Side-chain changes in a minibinder for UPF0102 protein HEAR0176

The target is the UPF0102 protein HEAR0176, with this sequence: MRLPTFLKRPRTARQIVGQMGEDEALRYLQKQGLALIERNFRCKGGEIDLVMQDGDTLVFVEVRKRADKNHGGAAASVTPEKQKRLIVAAHIFLQRYKMPPACRFDVIAIDATEMNWLKNAIES

Its binding site combines a helix face, neighbouring strands, a loop and the end of the chain.

The starting binder has 72 residues: MPKVSDEVFEGYIQQAEREGPRSFEGLLLVLAADRGLLSRAQLERYAEFLERHADDPEQRRLLAKVRARLAQ

Here is the predicted structure of the unmutated complex.
């Protein structure tokens, strides 16, 4: 019985949404054959949600949740500020390698229950 | 921010040569140049790369910035 005589406490919607978003993106990418290297890499000036390995390529992943449906959806763009923060973080991450592998930036855009995987989501 | 070792620079520049100046490694080179993380020799090599892509207006703009830095 989920409703005992004790005080019932509802789960917070924010906790559920946060875990589903990034956790689901990770599971999806693993199903596609990518291997997880690191989650939530943070440094001065930047952060990366997921660092994955796709064969010989290191993949830096931004997981975006839809915040504004009217501006072209979650996959339409990564702001210049977010892109710069990701590039800074990637640069710092890559210093751990003597010979850095080829790398790319991907976006997982989550819109309600849909996931869209945008490979090489670098805009010019 | 860490300076770019010759091995890391070689990785960035070789990948940018293969995939183009607007690739992720191309952006890493832009960051490194802007933050003063490239040695003079590396910056000269980066300028040569940018010259080969000078048909692109953004790479021409970057080239001008790099050449100005090298003149100092």
């Amino acid at each position: 019985m989920r409703l005992p005589t004790f005080l019932k406490r509802p789960r917070t919607a924010r906790q559920i949404v946060g875990q589903m978003g990034e956790d689901e993106a990770l599971r999806y990418l693993q199903k596609q054959g990518l291997a997880l290297i690191e989650r939530n890499f943070r440094c001065k000036g930047g952060e990366i949600d997921l660092v994955m390995q796709d064969g010989d390529t290191l993949v830096f992943v931004e997981v975006r949740k839809r915040a504004d449906k009217n501006h072209g959806g979650a996959a339409a763009s990564v702001t210049p500020e977010k892109q710069k923060r990701l590039i800074v973080a990637a640069h710092i991450f890559l210093q751990r390698y003597k010979m850095p592998p080829a790398c790319r930036f991907d976006v997982i855009a989550i819109d309600a229950t849909e996931m869209n995987w945008l490979k090489n989501a670098i805009e010019s | 921010m860490p300076k770019v070792s010759d091995e890391v620079f070689e990785g960035y520049i070789q990948q940018a040569e293969r995939e183009g100046p607007r690739s992720f490694e191309g952006l890493l080179l832009v960051l490194a140049a802007d933050r003063g993380l490239l040695s003079r020799a590396q910056l000269e090599r980066y300028a040569e790369f940018l010259e080969r892509h000078a048909d692109d207006p953004e790479q021409r703009r970057l080239l001008a910035k790099v050449r100005a830095r090298l003149a100092q």

All structures and outcomes here are computed, with each change judged by how a model rates the predicted interface. Every variant is compared with its parent, the best design up to that point.

Q: The binder's Glu25, in helix 2, hydrogen-bonds to the backbone of target Cys103. What does E25Q do?

A: Predicted affinity rises sharply, and this variant becomes the parent. Gln25 keeps the bond, while binder Tyr12 gains one to target Gln95 and binder Gln15 one to the backbone of target Pro101. A neutral residue is probably easier to bury here than a charged one.

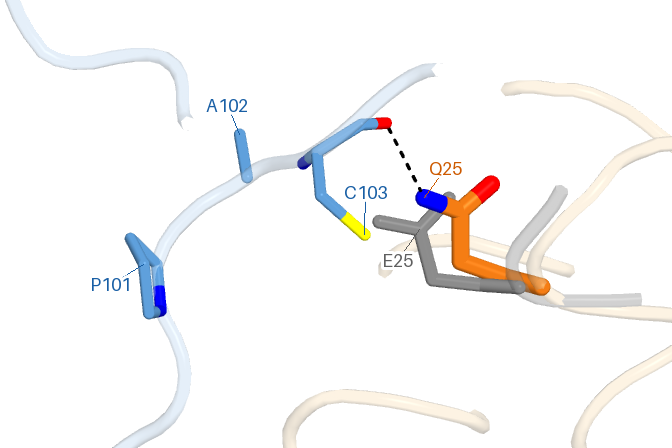
E25Q, with the old side chain in gray, the new one in orange, and target Pro101, Ala102 and Cys103 in blue. Dashes in these pictures mark polar contacts in a single prediction; only those that persist from model to model count as bonds in the text.

Q: Glu7, in binder helix 1, lies against target Lys98 and Met99. How does E7I fare?

A: It ranks lower. Ile7 touches only Met99, and the negative charge that may have complemented Lys98 is gone.

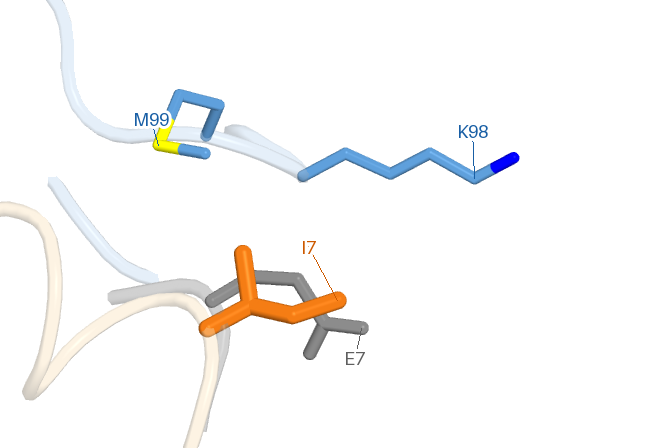
E7I beside target Lys98 and Met99.

Q: Pro2, in the binder's opening loop, rests on target Gln95. What follows from P2L?

A: Predicted binding is much weaker. Leu2 still meets Gln95, so the contacts offer no explanation. Proline's rigidity may steady this end of the chain.

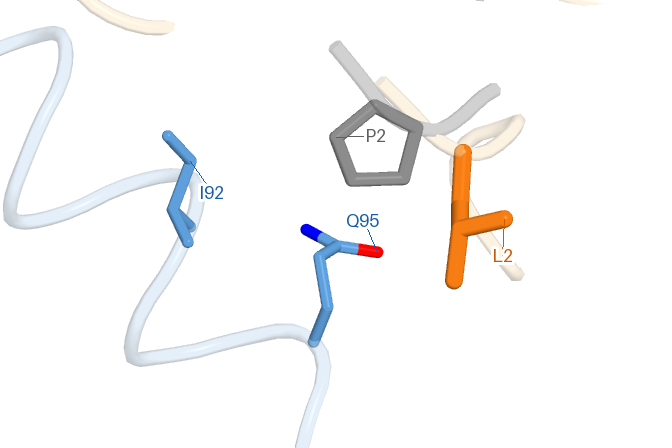
P2L near target Ile92 and Gln95.

Q: What if binder Glu7, beside target Lys98 and Met99, becomes aromatic through E7Y?

A: Predicted affinity falls. Tyr7 retains both neighbours, though binder Arg22 loses touch with target Ser124. Isoleucine and tyrosine both remove the acid, which suggests that charge matters near Lys98.

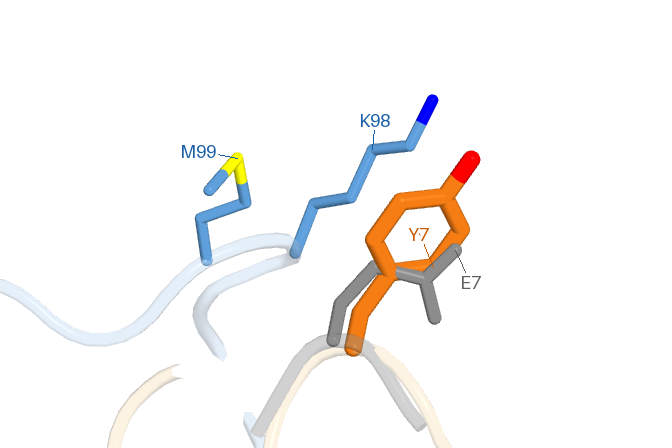
E7Y with target Lys98 and Met99.

Q: Leu31, in binder helix 2, sits against Ile87, Val88 and His91 of the target helix. How does L31V compare?

A: The variant ranks far lower. Val31 reaches only Ile87, and binder Tyr12 loses its bond to target Gln95. Although binder Met1 picks up Val88, valine seems too short to cover this patch.

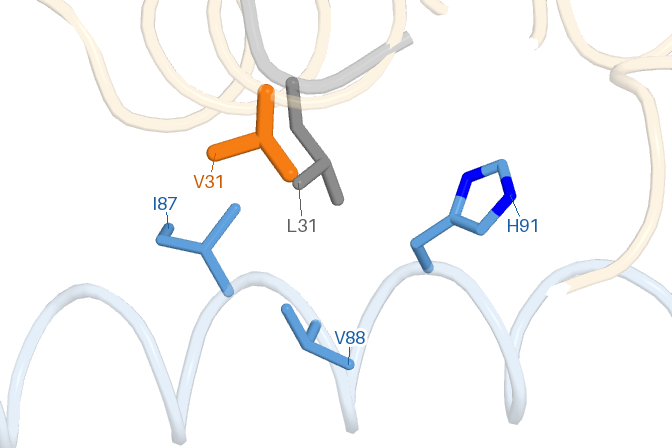
L31V facing target Ile87, Val88 and His91.

Q: The parent's Gln25 bonds to the backbone of target Cys103. What is the effect of Q25A?

A: The ranking hardly moves, and the parent keeps Gln25. Ala25 has no lasting target contact, and the bond from binder Gln15 to target Pro101 disappears. Both bonds thus look dispensable, so E25Q probably helps mainly by removing the charge.

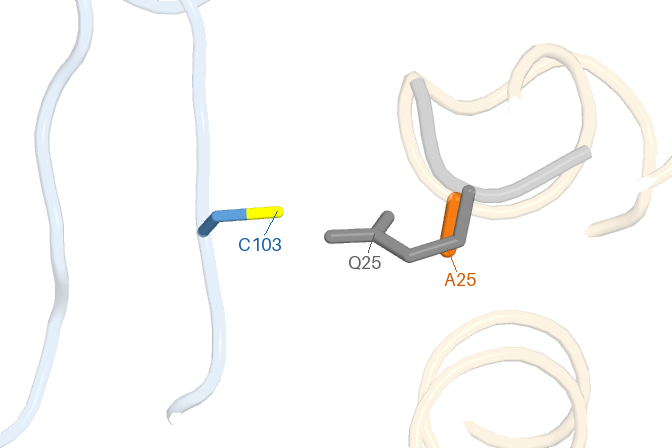
Q25A next to target Cys103.

Q: Arg52, in binder helix 3, has no persistent contact with the target. What does R52K do?

A: Predicted affinity is about the same, and Arg52 stays. Lys52 also lies away from the target, where exchanging two positive residues plausibly matters little.

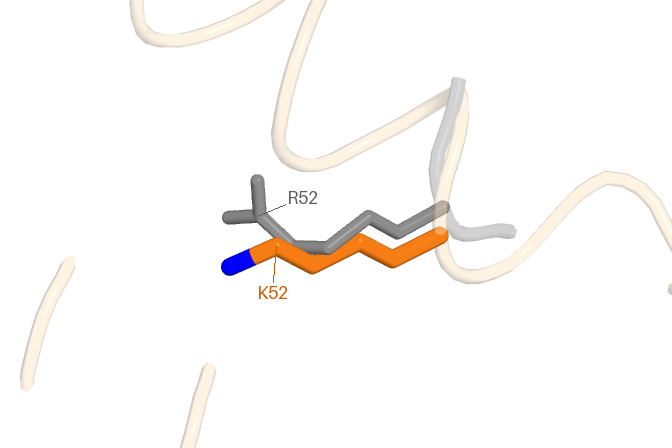
R52K, with no target residue near enough to show.

Q: Phe24, in binder helix 2, nestles among target Phe60, Ile87, Ala90, Cys103, Phe105 and Ile122. What happens with F24V?

A: Predicted binding is weaker. Val24 touches target Arg104 and Phe105, while binder Arg22 and Leu27 gain contacts at the target's chain end. These apparently cannot make up for a ring that fills the hydrophobic pocket.

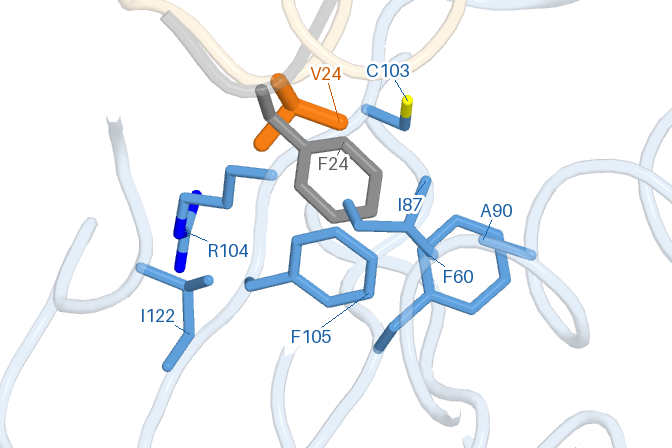
F24V among target Phe60, Ile87, Ala90, Cys103, Arg104, Phe105 and Ile122.

Q: Binder Leu31 spans target Ile87, Val88 and His91. Where does L31M rank?

A: It is roughly level with the parent, which is retained. Met31 reaches Ile87 and His91, and binder Met1 takes up Val88. Binder Tyr12 loses its bond to target Gln95, and binder Leu37 leaves His91. Unlike valine, methionine appears long enough to stand in for leucine.

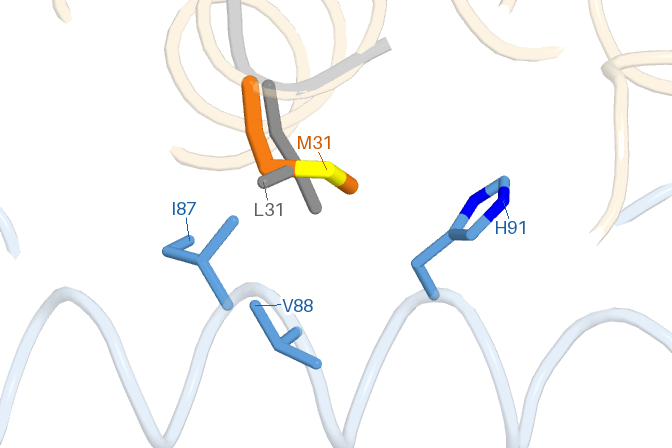
L31M against target Ile87, Val88 and His91.

Q: Leu37, in a binder loop, leans on target His91. What comes of L37H?

A: Predicted affinity falls. His37 hydrogen-bonds to His91, but binder Pro2 and Glu7 lose their respective contacts with target Gln95 and Lys98. The polar pairing may shift the binder at a cost to the fit elsewhere.

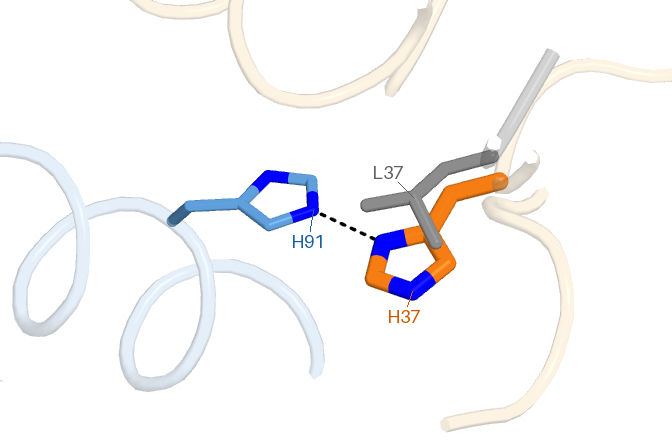
L37H beside target His91.

Q: Leu28, in binder helix 2, also contacts target His91. How does L28V fare?

A: It ranks much lower. Val28 meets target Ile87 instead. Binder Pro2 gains His91, but binder Tyr12 and Gln15 lose hydrogen bonds and binder Phe24 parts from target Phe105. The shorter, beta-branched side chain may alter how the helix seats.

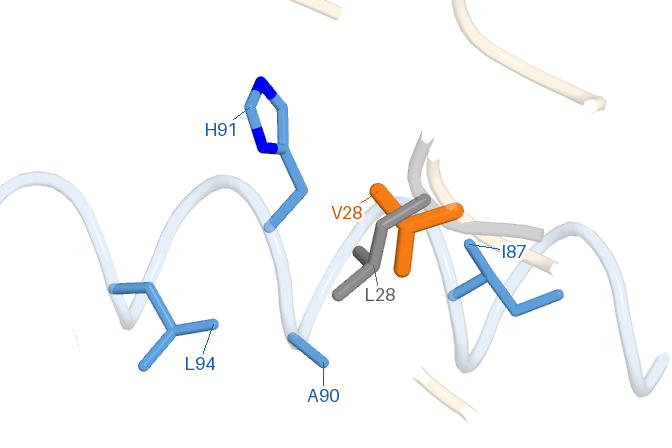
L28V with target Ile87, Ala90, His91 and Leu94.

Q: Arg22, in the loop before binder helix 2, lies against target Ser124. What does R22Y do?

A: Predicted binding is far weaker. Tyr22 only grazes target Ile122 and Glu123. Binder Leu28 gains target Ile87, while binder Gln15 loses its bond to target Pro101. A flexible, positive side chain may suit the target's acidic chain end better than a stiff ring.

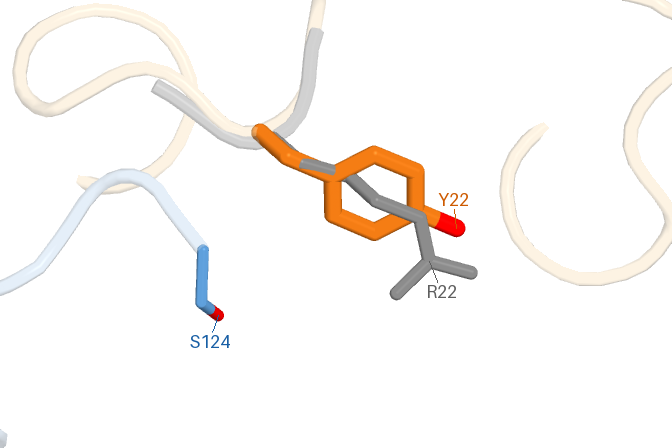
R22Y near target Ser124.

Q: Gly11, in binder helix 1, just brushes target Pro100. What is the result of G11R?

A: Predicted affinity falls steeply. Arg11 lies against Pro100 and bonds to its backbone, and binder Phe24 adds target Leu86. However, binder Tyr12 no longer rests on target His91, and binder Gln15 loses its bond to target Pro101. The added bulk probably hinders the close approach of helix 1.

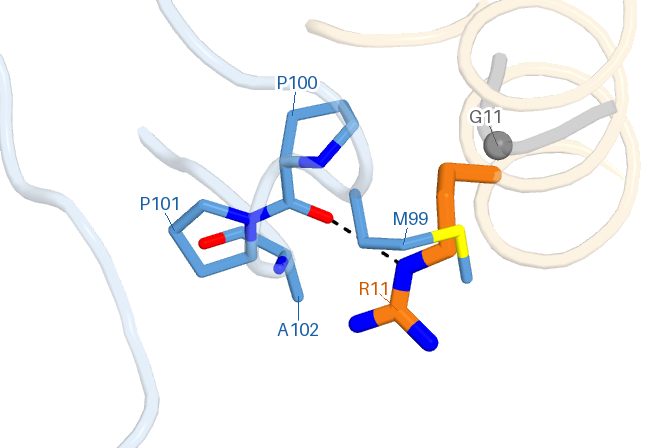
G11R alongside target Met99, Pro100, Pro101 and Ala102.

Q: Leu27, in binder helix 2, touches target Ile87 and Ile122. How does L27I compare?

A: This variant ranks higher and becomes the parent. Ile27 keeps both contacts and adds target Glu123 and Ser124. Binder Arg22 gains backbone hydrogen bonds with Ser124 and binder Glu10 meets target Met99, though binder Phe24 leaves Ile87. The different branching may help the target's tail settle against the binder.

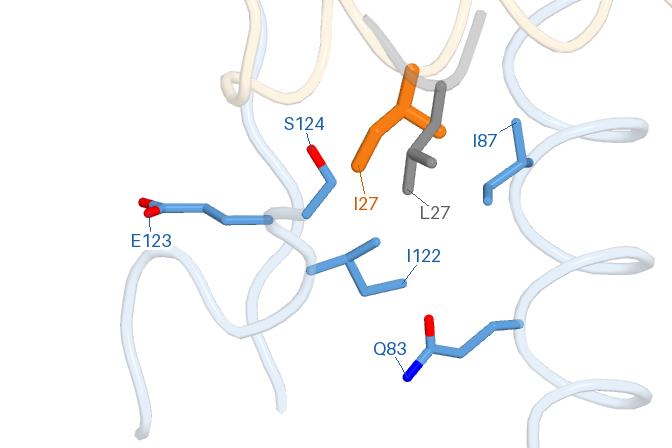
L27I among target Gln83, Ile87, Ile122, Glu123 and Ser124.

Q: Arg35, in binder helix 2, makes only glancing contact with target Lys84 and Val88. What follows from the charge reversal R35E?

A: Predicted binding is essentially unchanged, so Arg35 stays. Glu35 forms a salt bridge with Lys84, binder Met1 moves from target His91 to Ile92, and binder Glu10 loses target Met99. A salt bridge at the rim may gain little over contact with water.

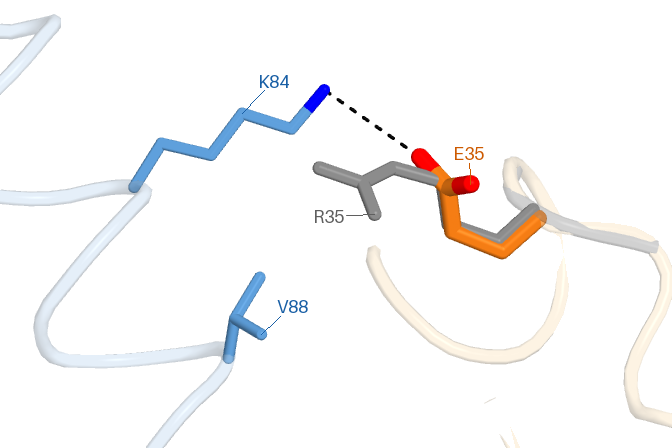
R35E near target Lys84 and Val88.

Q: Val8, in binder helix 1, rests on target Pro100. What does V8T do?

A: The variant ranks about level and is not carried forward. Thr8 still meets Pro100, presumably because it resembles valine in shape. Binder Glu10 leaves target Met99 and binder Tyr12 loses its bond to target Gln95, at no evident cost.

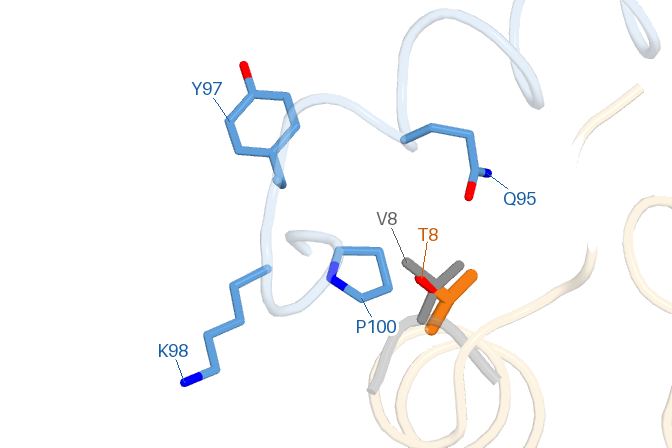
V8T with target Gln95, Tyr97, Lys98 and Pro100.

Q: Glu10, in binder helix 1, touches target Met99. How does E10F fare?

A: It ranks lower. Phe10 finds no stable partner on the target. Since other variants lose the Met99 contact without penalty, the cause may be an exposed ring or the missing charge.

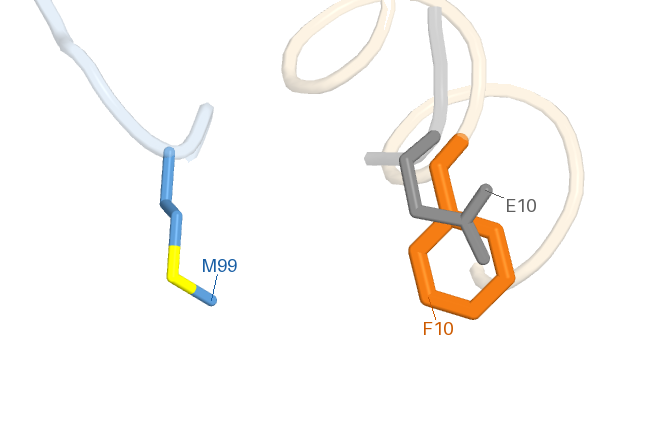
E10F beside target Met99.

The best design overall carries E25Q and L27I, ranks far higher than the start and has a confidently predicted interface: MPKVSDEVFEGYIQQAEREGPRSFQGILLVLAADRGLLSRAQLERYAEFLERHADDPEQRRLLAKVRARLAQ

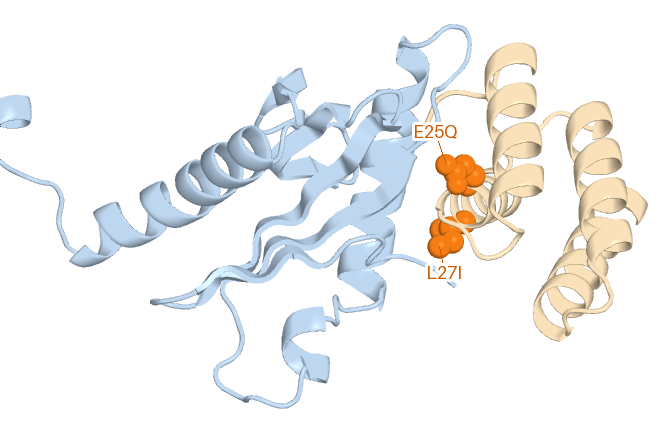
The final complex, with the target in pale blue, the binder in pale orange and the changed side chains as orange spheres.

The predictions favor a binder whose helix 2 supplies a hydrophobic core: an aromatic ring at position 24 for the pocket around target Phe60 and Phe105, isoleucine at 27 against the target's tail, and leucine at 28 with leucine or methionine at 31 along the target helix. Binder position 25 does best uncharged. Around this core, the favored binder keeps Pro2, an acid at 7 and 10, a small Gly11, Arg22 by target Ser124 and Leu37 by target His91. Its Tyr12 and Gln15 also line the interface, though no variant tests them directly.

The same predictions argue against shortening binder positions 24, 28 or 31 to valine, crowding position 11, or placing rings at 7, 10, 22 or 37. An added hydrogen bond or salt bridge does not by itself raise predicted affinity, and fit across the whole site appears to count for more.